# Shaping a minibinder against phospholipase A2

The target is phospholipase A2 from Marmotini, the ground squirrels and their relatives. Its site combines helices and loops, with exposed leucines and aromatic rings flanked by positively charged side chains.

Target sequence: MRLVLLCGLLVAAGLTPAQGGLLNLNKMVRQVTKKIPLLNYWPYGCHCGLGGRGQPKDATDWCCQKHDCCYKHLRTYQCRPKRDHYNYTFSQGDVQCPHRGSWCEQQLCACDKEVAFCLKRNLDSHNKLLRFYRRSRCQDPTPSC

Starting binder, 63 residues in three helices: NPVREKAEYIMEVLMRAARELTREVERARERGDEEGAERLIQEFKKKYPDKFPLLDELLEEDQ

The two are predicted to dock like this:
Amino acid sequence: MRLVLLCGLLVAAGLTPAQGGLLNLNKMVRQVTKKIPLLNYWPYGCHCGLGGRGQPKDATDWCCQKHDCCYKHLRTYQCRPKRDHYNYTFSQGDVQCPHRGSWCEQQLCACDKEVAFCLKRNLDSHNKLLRFYRRSRCQDPTPSC
Amino acid sequence: NPVREKAEYIMEVLMRAARELTREVERARERGDEEGAERLIQEFKKKYPDKFPLLDELLEEDQ
Repeated sequence: MRLVLLCGLLVAAGLTPAQGGLLNLNKMVRQVTKKIPLLNYWPYGCHCGLGGRGQPKDATDWCCQKHDCCYKHLRTYQCRPKRDHYNYTFSQGDVQCPHRGSWCEQQLCACDKEVAFCLKRNLDSHNKLLRFYRRSRCQDPTPSC
Repeated sequence: NPVREKAEYIMEVLMRAARELTREVERARERGDEEGAERLIQEFKKKYPDKFPLLDELLEEDQ
């Protein structure tokens, strides 16, 4: 019952509140950076992963701050960044976002594409000491979008 | 979609484990024990040896 209830909640299509969008982001970041996101980016610094606050620690962390802002902007248009699903194509190191589907799905893909390539551009400065970084150390004022 | 649903389940399991790991890594770093923190991260990867590759496979199958 306990595992079945949890699996039932996770398996219930259309009621998976955060995972459709996170699956796409996970896949895209994996494809673009060649890094496993849950080992390298979720969490990382002050803005990569759960709930961003404080001054971003480095260029990688700034990618995530901008991505948080991109999602925040989409929410003002009633998009659901963690729930909306989109399809995309990855070929020859590039991401093609959809021309079909809702405006929100297309813009969500654009937000995710931007962070994936931002993370790739900053791989040379990725700092392993910022992996699994505690939020309590993120004390400085949060930059505005 | 049963492929996507399985991928979502595995993703949630790993995200939950990553949150727990963050707390353990925090405690090690508070002690100044960065080698211990790195060991915890490597053990996390080894604890789920089939879930990371399975997630990759399911995401490739998900259209």

All structures and binding effects here are model predictions, and experiments might show something different. Each mutant is compared with its parent, the best design so far. Target residues are marked as such; all others belong to the binder.

## The hydrophobic face and its charged borders

Problem: With alanine 7 to glutamine and glutamate 38 to phenylalanine, how would the binder fare?

Solution: Likely far worse than the parent. Ala7 rests against target Leu23, and Glu38 forms a salt bridge with target Arg131. The mutant cannot be placed reliably, perhaps because of crowding at 7 or the missing charge at 38.

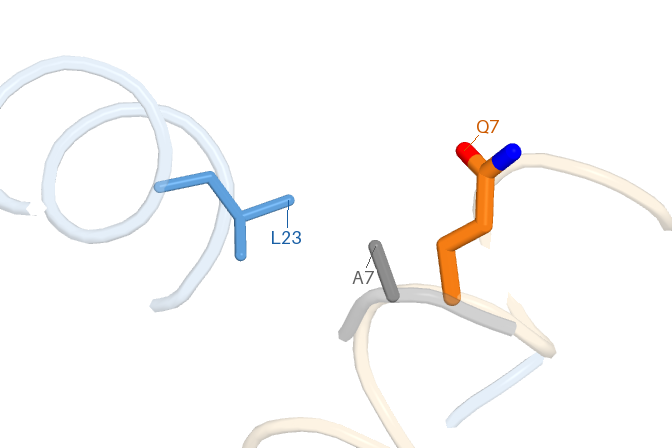
Alanine 7 to glutamine, overlaid on the parent's pose near target Leu23, with the old side chain gray, the new orange and the target blue. The close-ups each come from a single predicted structure, whose polar contacts are dashed; the text goes by what most predictions agree on, which may be fewer bonds.

Problem: Are glutamate 12 to arginine, phenylalanine 52 to tyrosine and glutamine 63 to asparagine predicted to improve, impair or maintain binding?

Solution: They likely impair it greatly. Tyr52 keeps the ring's contacts with target Ile36, Leu38 and Leu39, but the binder shifts. Positions 12 and 63 make little or no contact either way. A hydroxyl may suit this greasy patch poorly, though its effect is not isolated.

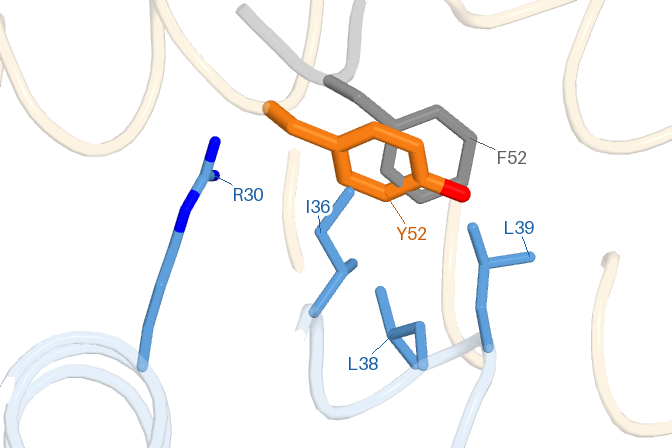
Phenylalanine 52 to tyrosine, with target Arg30, Ile36, Leu38 and Leu39.

Problem: Would glutamate 26 to aspartate, glutamate 30 to glutamine and aspartate 56 to asparagine make predicted binding weaker or stronger?

Solution: Stronger, most likely, and this mutant becomes the parent. In the starting binder, both glutamates pair with target Arg134. Now Asp26 bridges target Arg134 and Arg137, while Gln30 lies against the latter. Asn56 trades a salt bridge to target Arg30 for a hydrogen bond and packing. One acid serving two arginines may help, but the three mutations share the credit.

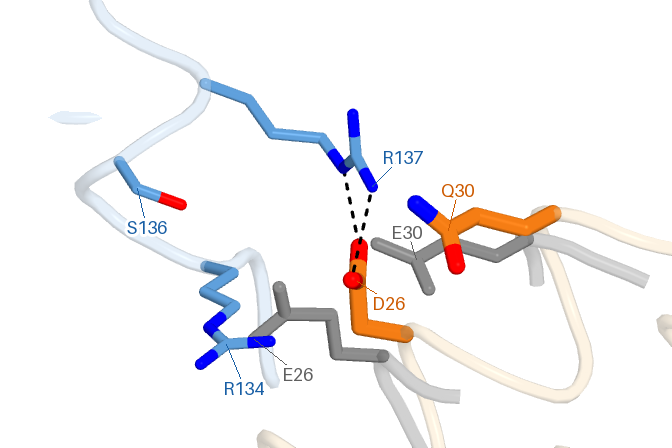
Glutamate 26 to aspartate and glutamate 30 to glutamine, with target Arg134 and Arg137.

Problem: Are proline 2 to serine, arginine 4 to lysine and threonine 22 to valine beneficial?

Solution: No, they are predicted to be detrimental. Val22 retains threonine's contacts and adds target Pro43, while position 2 makes no lasting contact. Lys4 loses arginine's hydrogen bond and packing with target His85, a plausible cost.

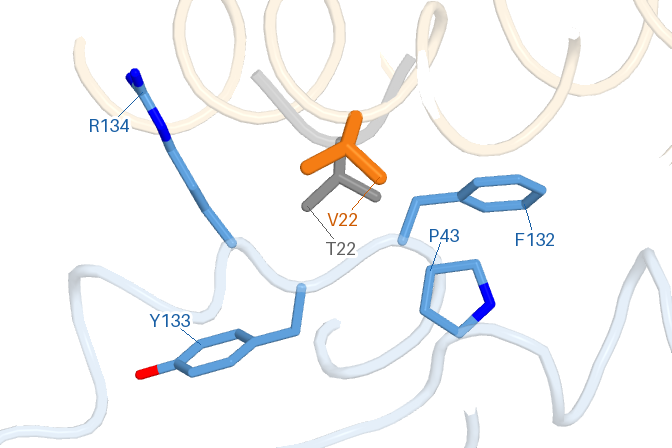
Threonine 22 to valine, with target Pro43, Phe132 and Arg134.

Problem: How do glutamate 5 to glutamine, leucine 21 to isoleucine and aspartate 26 to tryptophan alter recognition?

Solution: Predicted recognition worsens sharply, and no dependable pose emerges. In the parent, Glu5 has no regular partner and Leu21 meets target Phe132. Tryptophan cannot replace the salt bridges of Asp26, which may explain part of the loss.

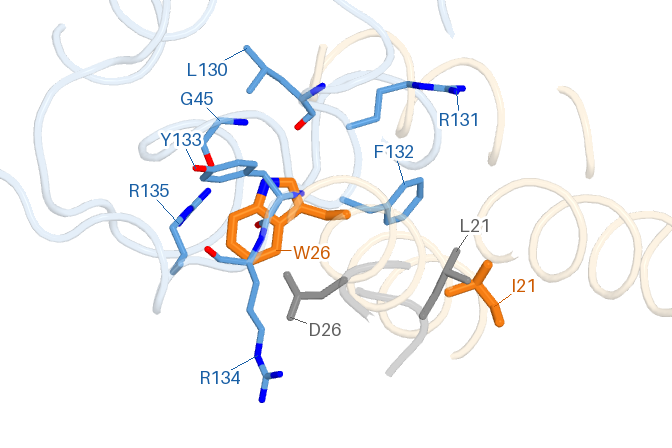
Aspartate 26 to tryptophan and leucine 21 to isoleucine, overlaid on the parent's pose near target Phe132 and Arg134.

## Along the binder's helices

Problem: Rate methionine 15 to isoleucine with leucine 55 to alanine: helps, hurts or neutral?

Solution: The pair is expected to hurt badly. Ile15 loses methionine's packing against target Leu22, and Ala55 gives up leucine's glancing contacts. The binder moves, separating Asn56 from target Arg30. The original side chains may help seat the helices.

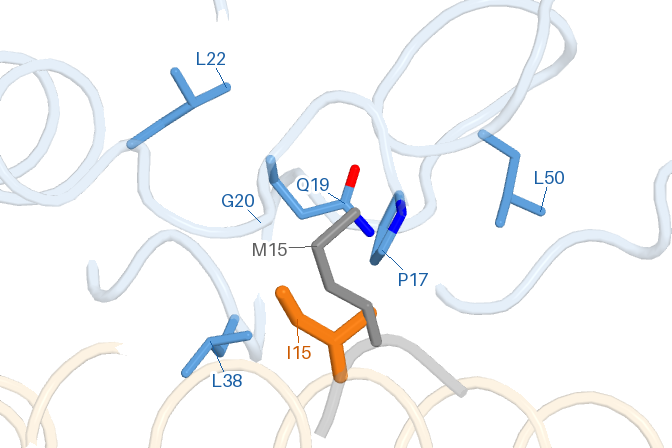
Methionine 15 to isoleucine, with target Gln19, Leu22 and Leu38.

Problem: Were the binder to carry threonine 22 to leucine and asparagine 56 to tryptophan, how would it fare?

Solution: Likely far worse, with its placement uncertain. Thr22 nestles against target Phe132 and Arg134, and Asn56 hydrogen-bonds to target Arg30. Either location may lack room for a larger residue.

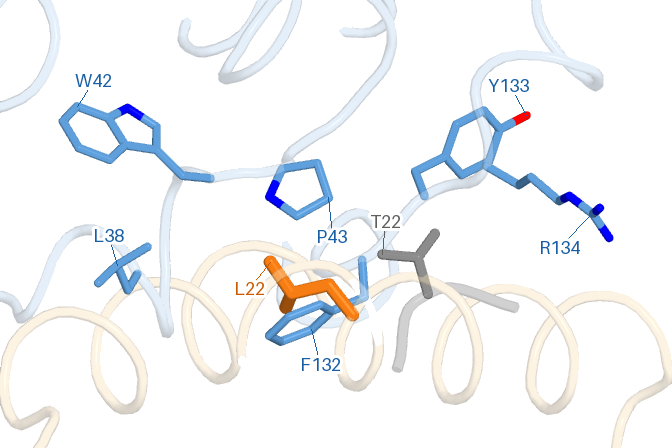
Threonine 22 to leucine, overlaid on the parent's pose near target Pro43, Phe132 and Arg134.

Problem: Estimate the effect on binding of alanine 7 to tyrosine, arginine 23 to glutamine and glutamate 60 to isoleucine.

Solution: They likely impair it severely. Tyr7 still meets target Leu23, Gln23 loses arginine's contact with target Arg134, and position 60 remains marginal. The pose changes and the Asn56 hydrogen bond disappears, possibly because the large ring displaces the binder.

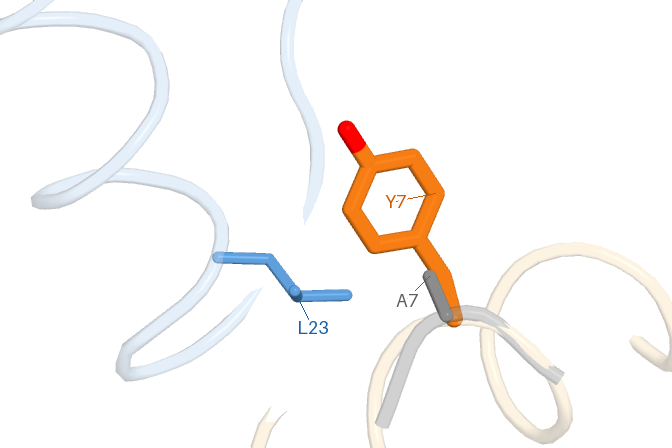
Alanine 7 to tyrosine, beside target Leu23.

Problem: Is a mutant with lysine 6 to tyrosine, valine 25 to threonine and phenylalanine 44 to methionine predicted to bind more weakly or more strongly?

Solution: The prediction is much weaker binding. Lys6 has no stable partner, but Val25 touches target Phe132 and Phe44 touches target Leu39. Adding polarity or removing a ring could weaken these hydrophobic contacts, although the mutant's pose is too uncertain to tell.

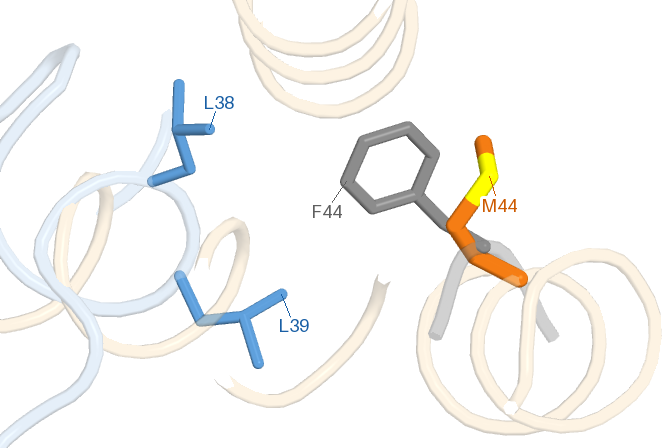
Phenylalanine 44 to methionine, overlaid on the parent's pose near target Leu38 and Leu39.

Problem: Can lysine 6 to proline with aspartate 62 to asparagine be regarded as beneficial?

Solution: No, the pair is likely detrimental. Pro6 gains a contact with target Leu10 and position 62 stays peripheral, but Asn56 loses its hydrogen bond to target Arg30. Proline lacks a backbone amide hydrogen and may distort the first helix.

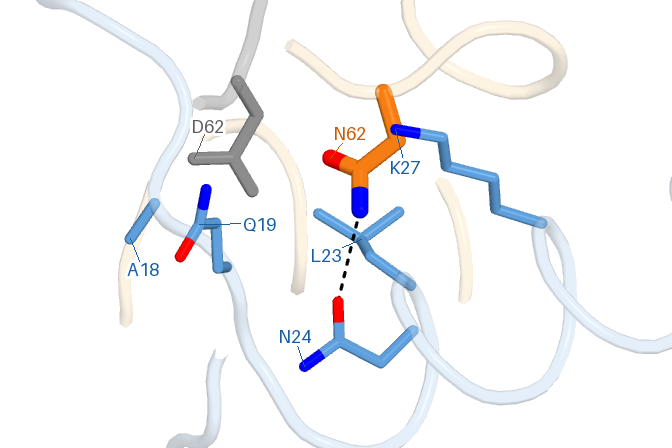
Aspartate 62 to asparagine, with the parent overlaid on the mutant's pose near target Ala18 and Gln19.

Problem: How do alanine 18 to valine, phenylalanine 44 to histidine and asparagine 56 to aspartate alter recognition?

Solution: Modelled recognition worsens. Val18 reaches target Leu38 and Phe132, where alanine only grazes the surface, and Asp56 restores the salt bridge to target Arg30. The more polar His44, however, scarcely reaches target Leu39, a loss that may outweigh the new contacts.

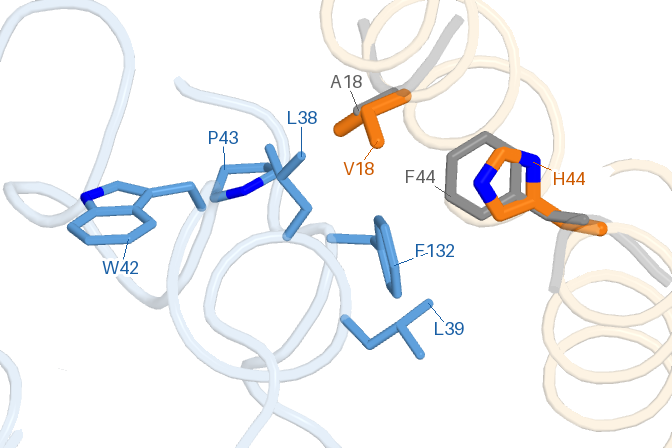
Alanine 18 to valine and phenylalanine 44 to histidine, with target Leu38, Leu39 and Phe132.

## The first helix and its neighbours

Problem: Rate methionine 15 to tryptophan with threonine 22 to tyrosine: helps, hurts or neutral?

Solution: The pair likely hurts greatly, leaving no convincing pose. Met15 lies against target Leu22, and Thr22 against target Phe132 and Arg134. Bulky rings here could hold the surfaces apart.

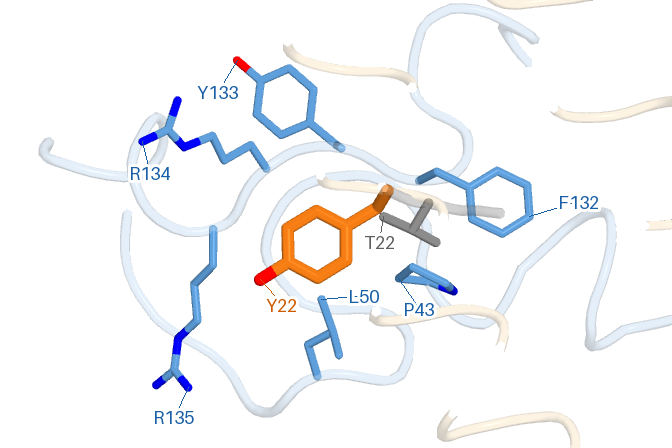
Threonine 22 to tyrosine, with target Pro43, Phe132 and Arg134.

Problem: How would the binder fare with glutamate 8 to asparagine, glutamate 12 to histidine and glutamine 30 to tryptophan?

Solution: Likely on par with the parent, which is kept. Glu8 touches target Ala18, Gln19 and Leu23 and hydrogen-bonds to the backbone of target Gly20; Asn8 merely rests against that glycine. His12 has no lasting contact, and Trp30 still meets target Arg137. These positions appear tolerant.

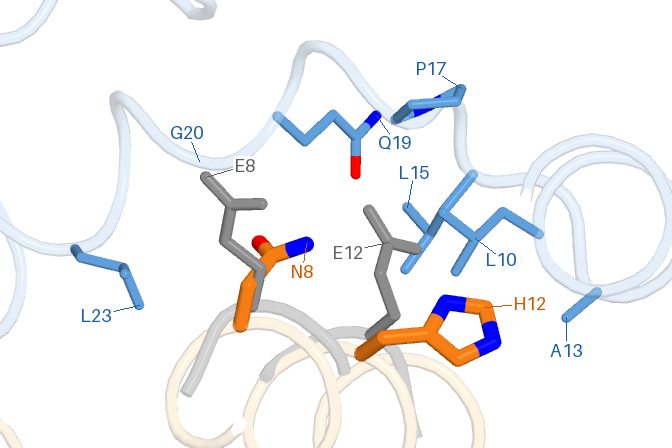
Glutamate 8 to asparagine and glutamate 12 to histidine, with target Gln19, Gly20 and Leu23.

Problem: Are methionine 15 to phenylalanine and alanine 18 to methionine expected to improve, impair or maintain binding?

Solution: They likely impair it greatly. Position 15 exchanges target Leu22 for target Leu38 and Trp42, while Met18 reaches target Leu38 and Phe132. Met11 loses target Trp42, suggesting that the added bulk rearranges nearby packing.

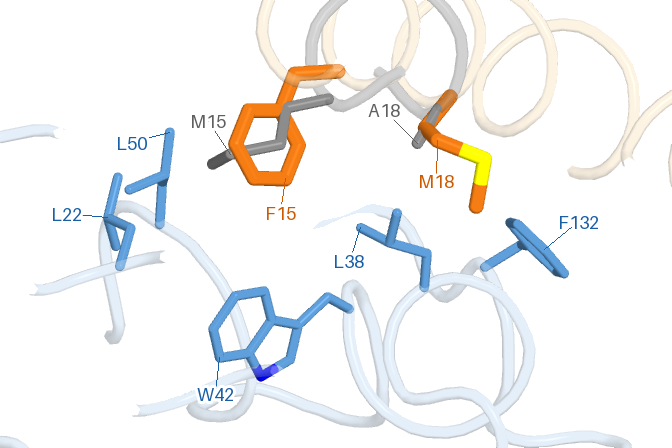
Methionine 15 to phenylalanine and alanine 18 to methionine, with target Leu22, Leu38, Trp42 and Phe132.

Problem: Would alanine 18 to methionine with leucine 21 to isoleucine make modelled binding weaker or stronger?

Solution: Far weaker, most likely. Met18 again adds packing, Ile21 keeps target Phe132, and Glu8 loses a hydrogen bond that seems dispensable in an earlier mutant. The contacts do not explain so large a drop.

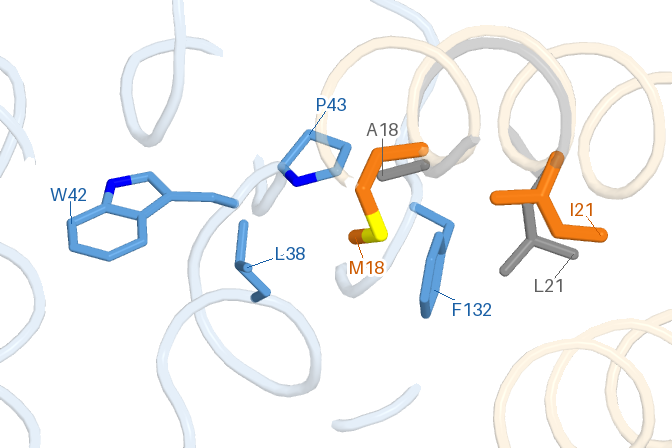
Alanine 18 to methionine and leucine 21 to isoleucine, with target Leu38 and Phe132.

## Around the target's exposed leucines

Problem: Are glutamine 30 to valine and lysine 45 to tyrosine beneficial?

Solution: No, they are probably inconsequential, and the parent stays. Val30 only brushes target Arg137. Tyr45 keeps target Leu39 and adds target Ile36, while Met11 gains target Leu22. Small gains and losses may cancel.

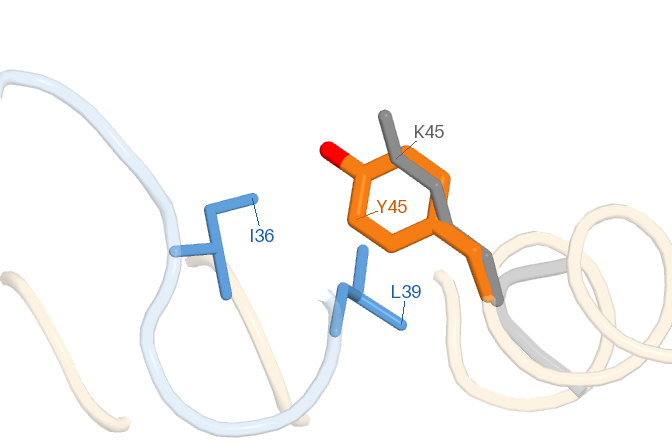
Lysine 45 to tyrosine, with target Ile36 and Leu39.

Problem: How do arginine 4 to methionine, lysine 6 to arginine and leucine 59 to serine alter recognition?

Solution: Recognition is predicted to worsen. Position 4 leaves target His85 for target Leu23, and position 6 remains unengaged. Ser59 still touches target Lys27 but loses the backbone hydrogen bond to it, along with packing against target Leu23. Losing Arg4 is again a plausible cause.

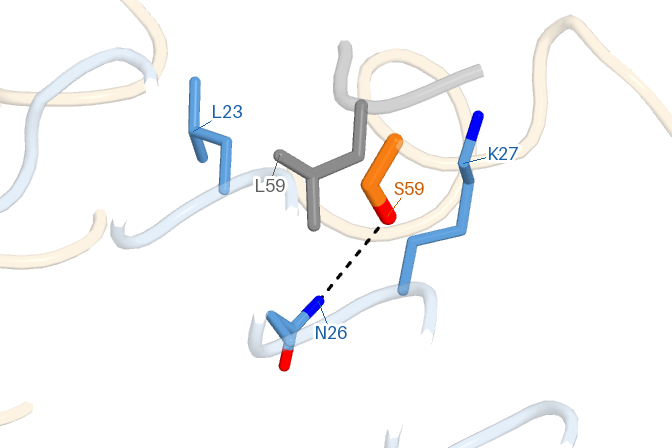
Leucine 59 to serine, with target Leu23, Asn26 and Lys27.

Problem: Rate methionine 11 to leucine with leucine 59 to serine: helps, hurts or neutral?

Solution: The pair likely helps, and both mutations are kept. Met11 touches target Leu23, Asn26, Leu38 and Trp42, whereas Leu11 settles on target Leu22 and Leu23. Ser59 sheds leucine's packing but retains the backbone hydrogen bond to target Lys27, and Phe52 loses target Leu39. Leu11 may fit the leucine pair more neatly than flexible methionine does, though neither mutation is tested alone.

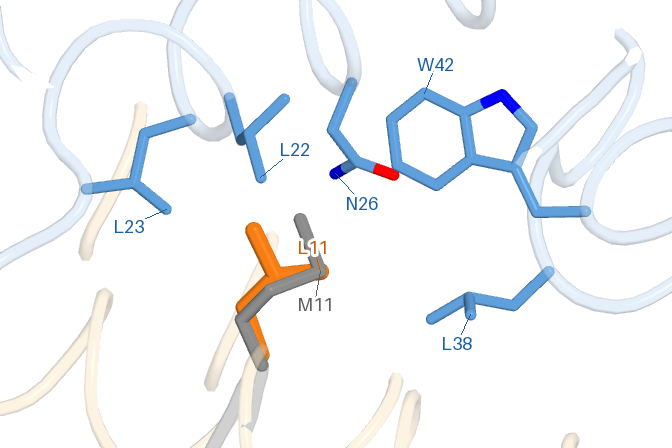
Methionine 11 to leucine, with target Leu22, Leu23, Asn26, Leu38 and Trp42.

## The whole interface

The best design combines methionine 11 to leucine, glutamate 26 to aspartate, glutamate 30 to glutamine, aspartate 56 to asparagine and leucine 59 to serine. Its interface is confidently modelled, and it is predicted to bind far better than the starting binder.

Final sequence: NPVREKAEYILEVLMRAARELTREVDRARQRGDEEGAERLIQEFKKKYPDKFPLLNELSEEDQ

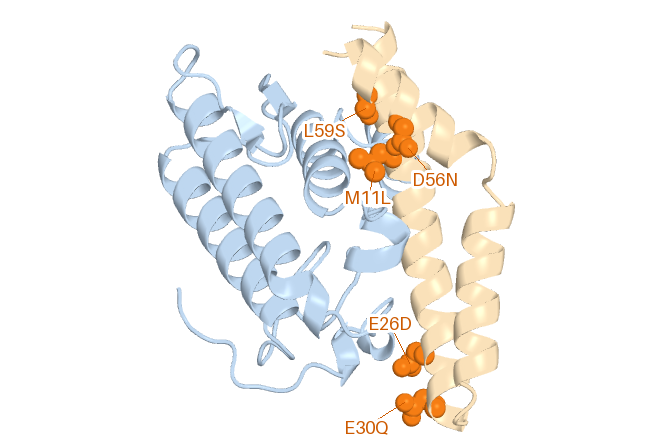
The final complex, with the target pale blue, the binder pale orange and side chains that differ from the start as orange spheres.

Because every mutant carries several mutations, preferences at single positions remain inferences. The predictions favor a closely fitted hydrophobic face. Ala7, Leu11 and Met15 cover target Leu22 and Leu23. Leu14 and the rings of Phe44 and Phe52 cover the patch of target Ile36, Leu38 and Leu39. Leu21, Thr22, Val25 and Ile41 surround target Phe132.

Around this face, the predictions favor well-placed polar groups: arginine at 4 for target His85, a short acid at 26 for target Arg134 and Arg137, glutamate at 38 for target Arg131, and an amide at 56 for target Arg30. Position 30 accepts varied neutral residues, position 45 appears to accept lysine or tyrosine, and serine can suffice at 59, where the hydrogen bond involves the backbone.

The predictions disfavor combinations that add bulk at 7, 18 or 22, put branched or aromatic residues at 15, make the hydrophobic contacts at 25, 44 or 52 more polar, or remove Arg4 or the acid at 26. On this target, they appear to reward fit more than additional contacts.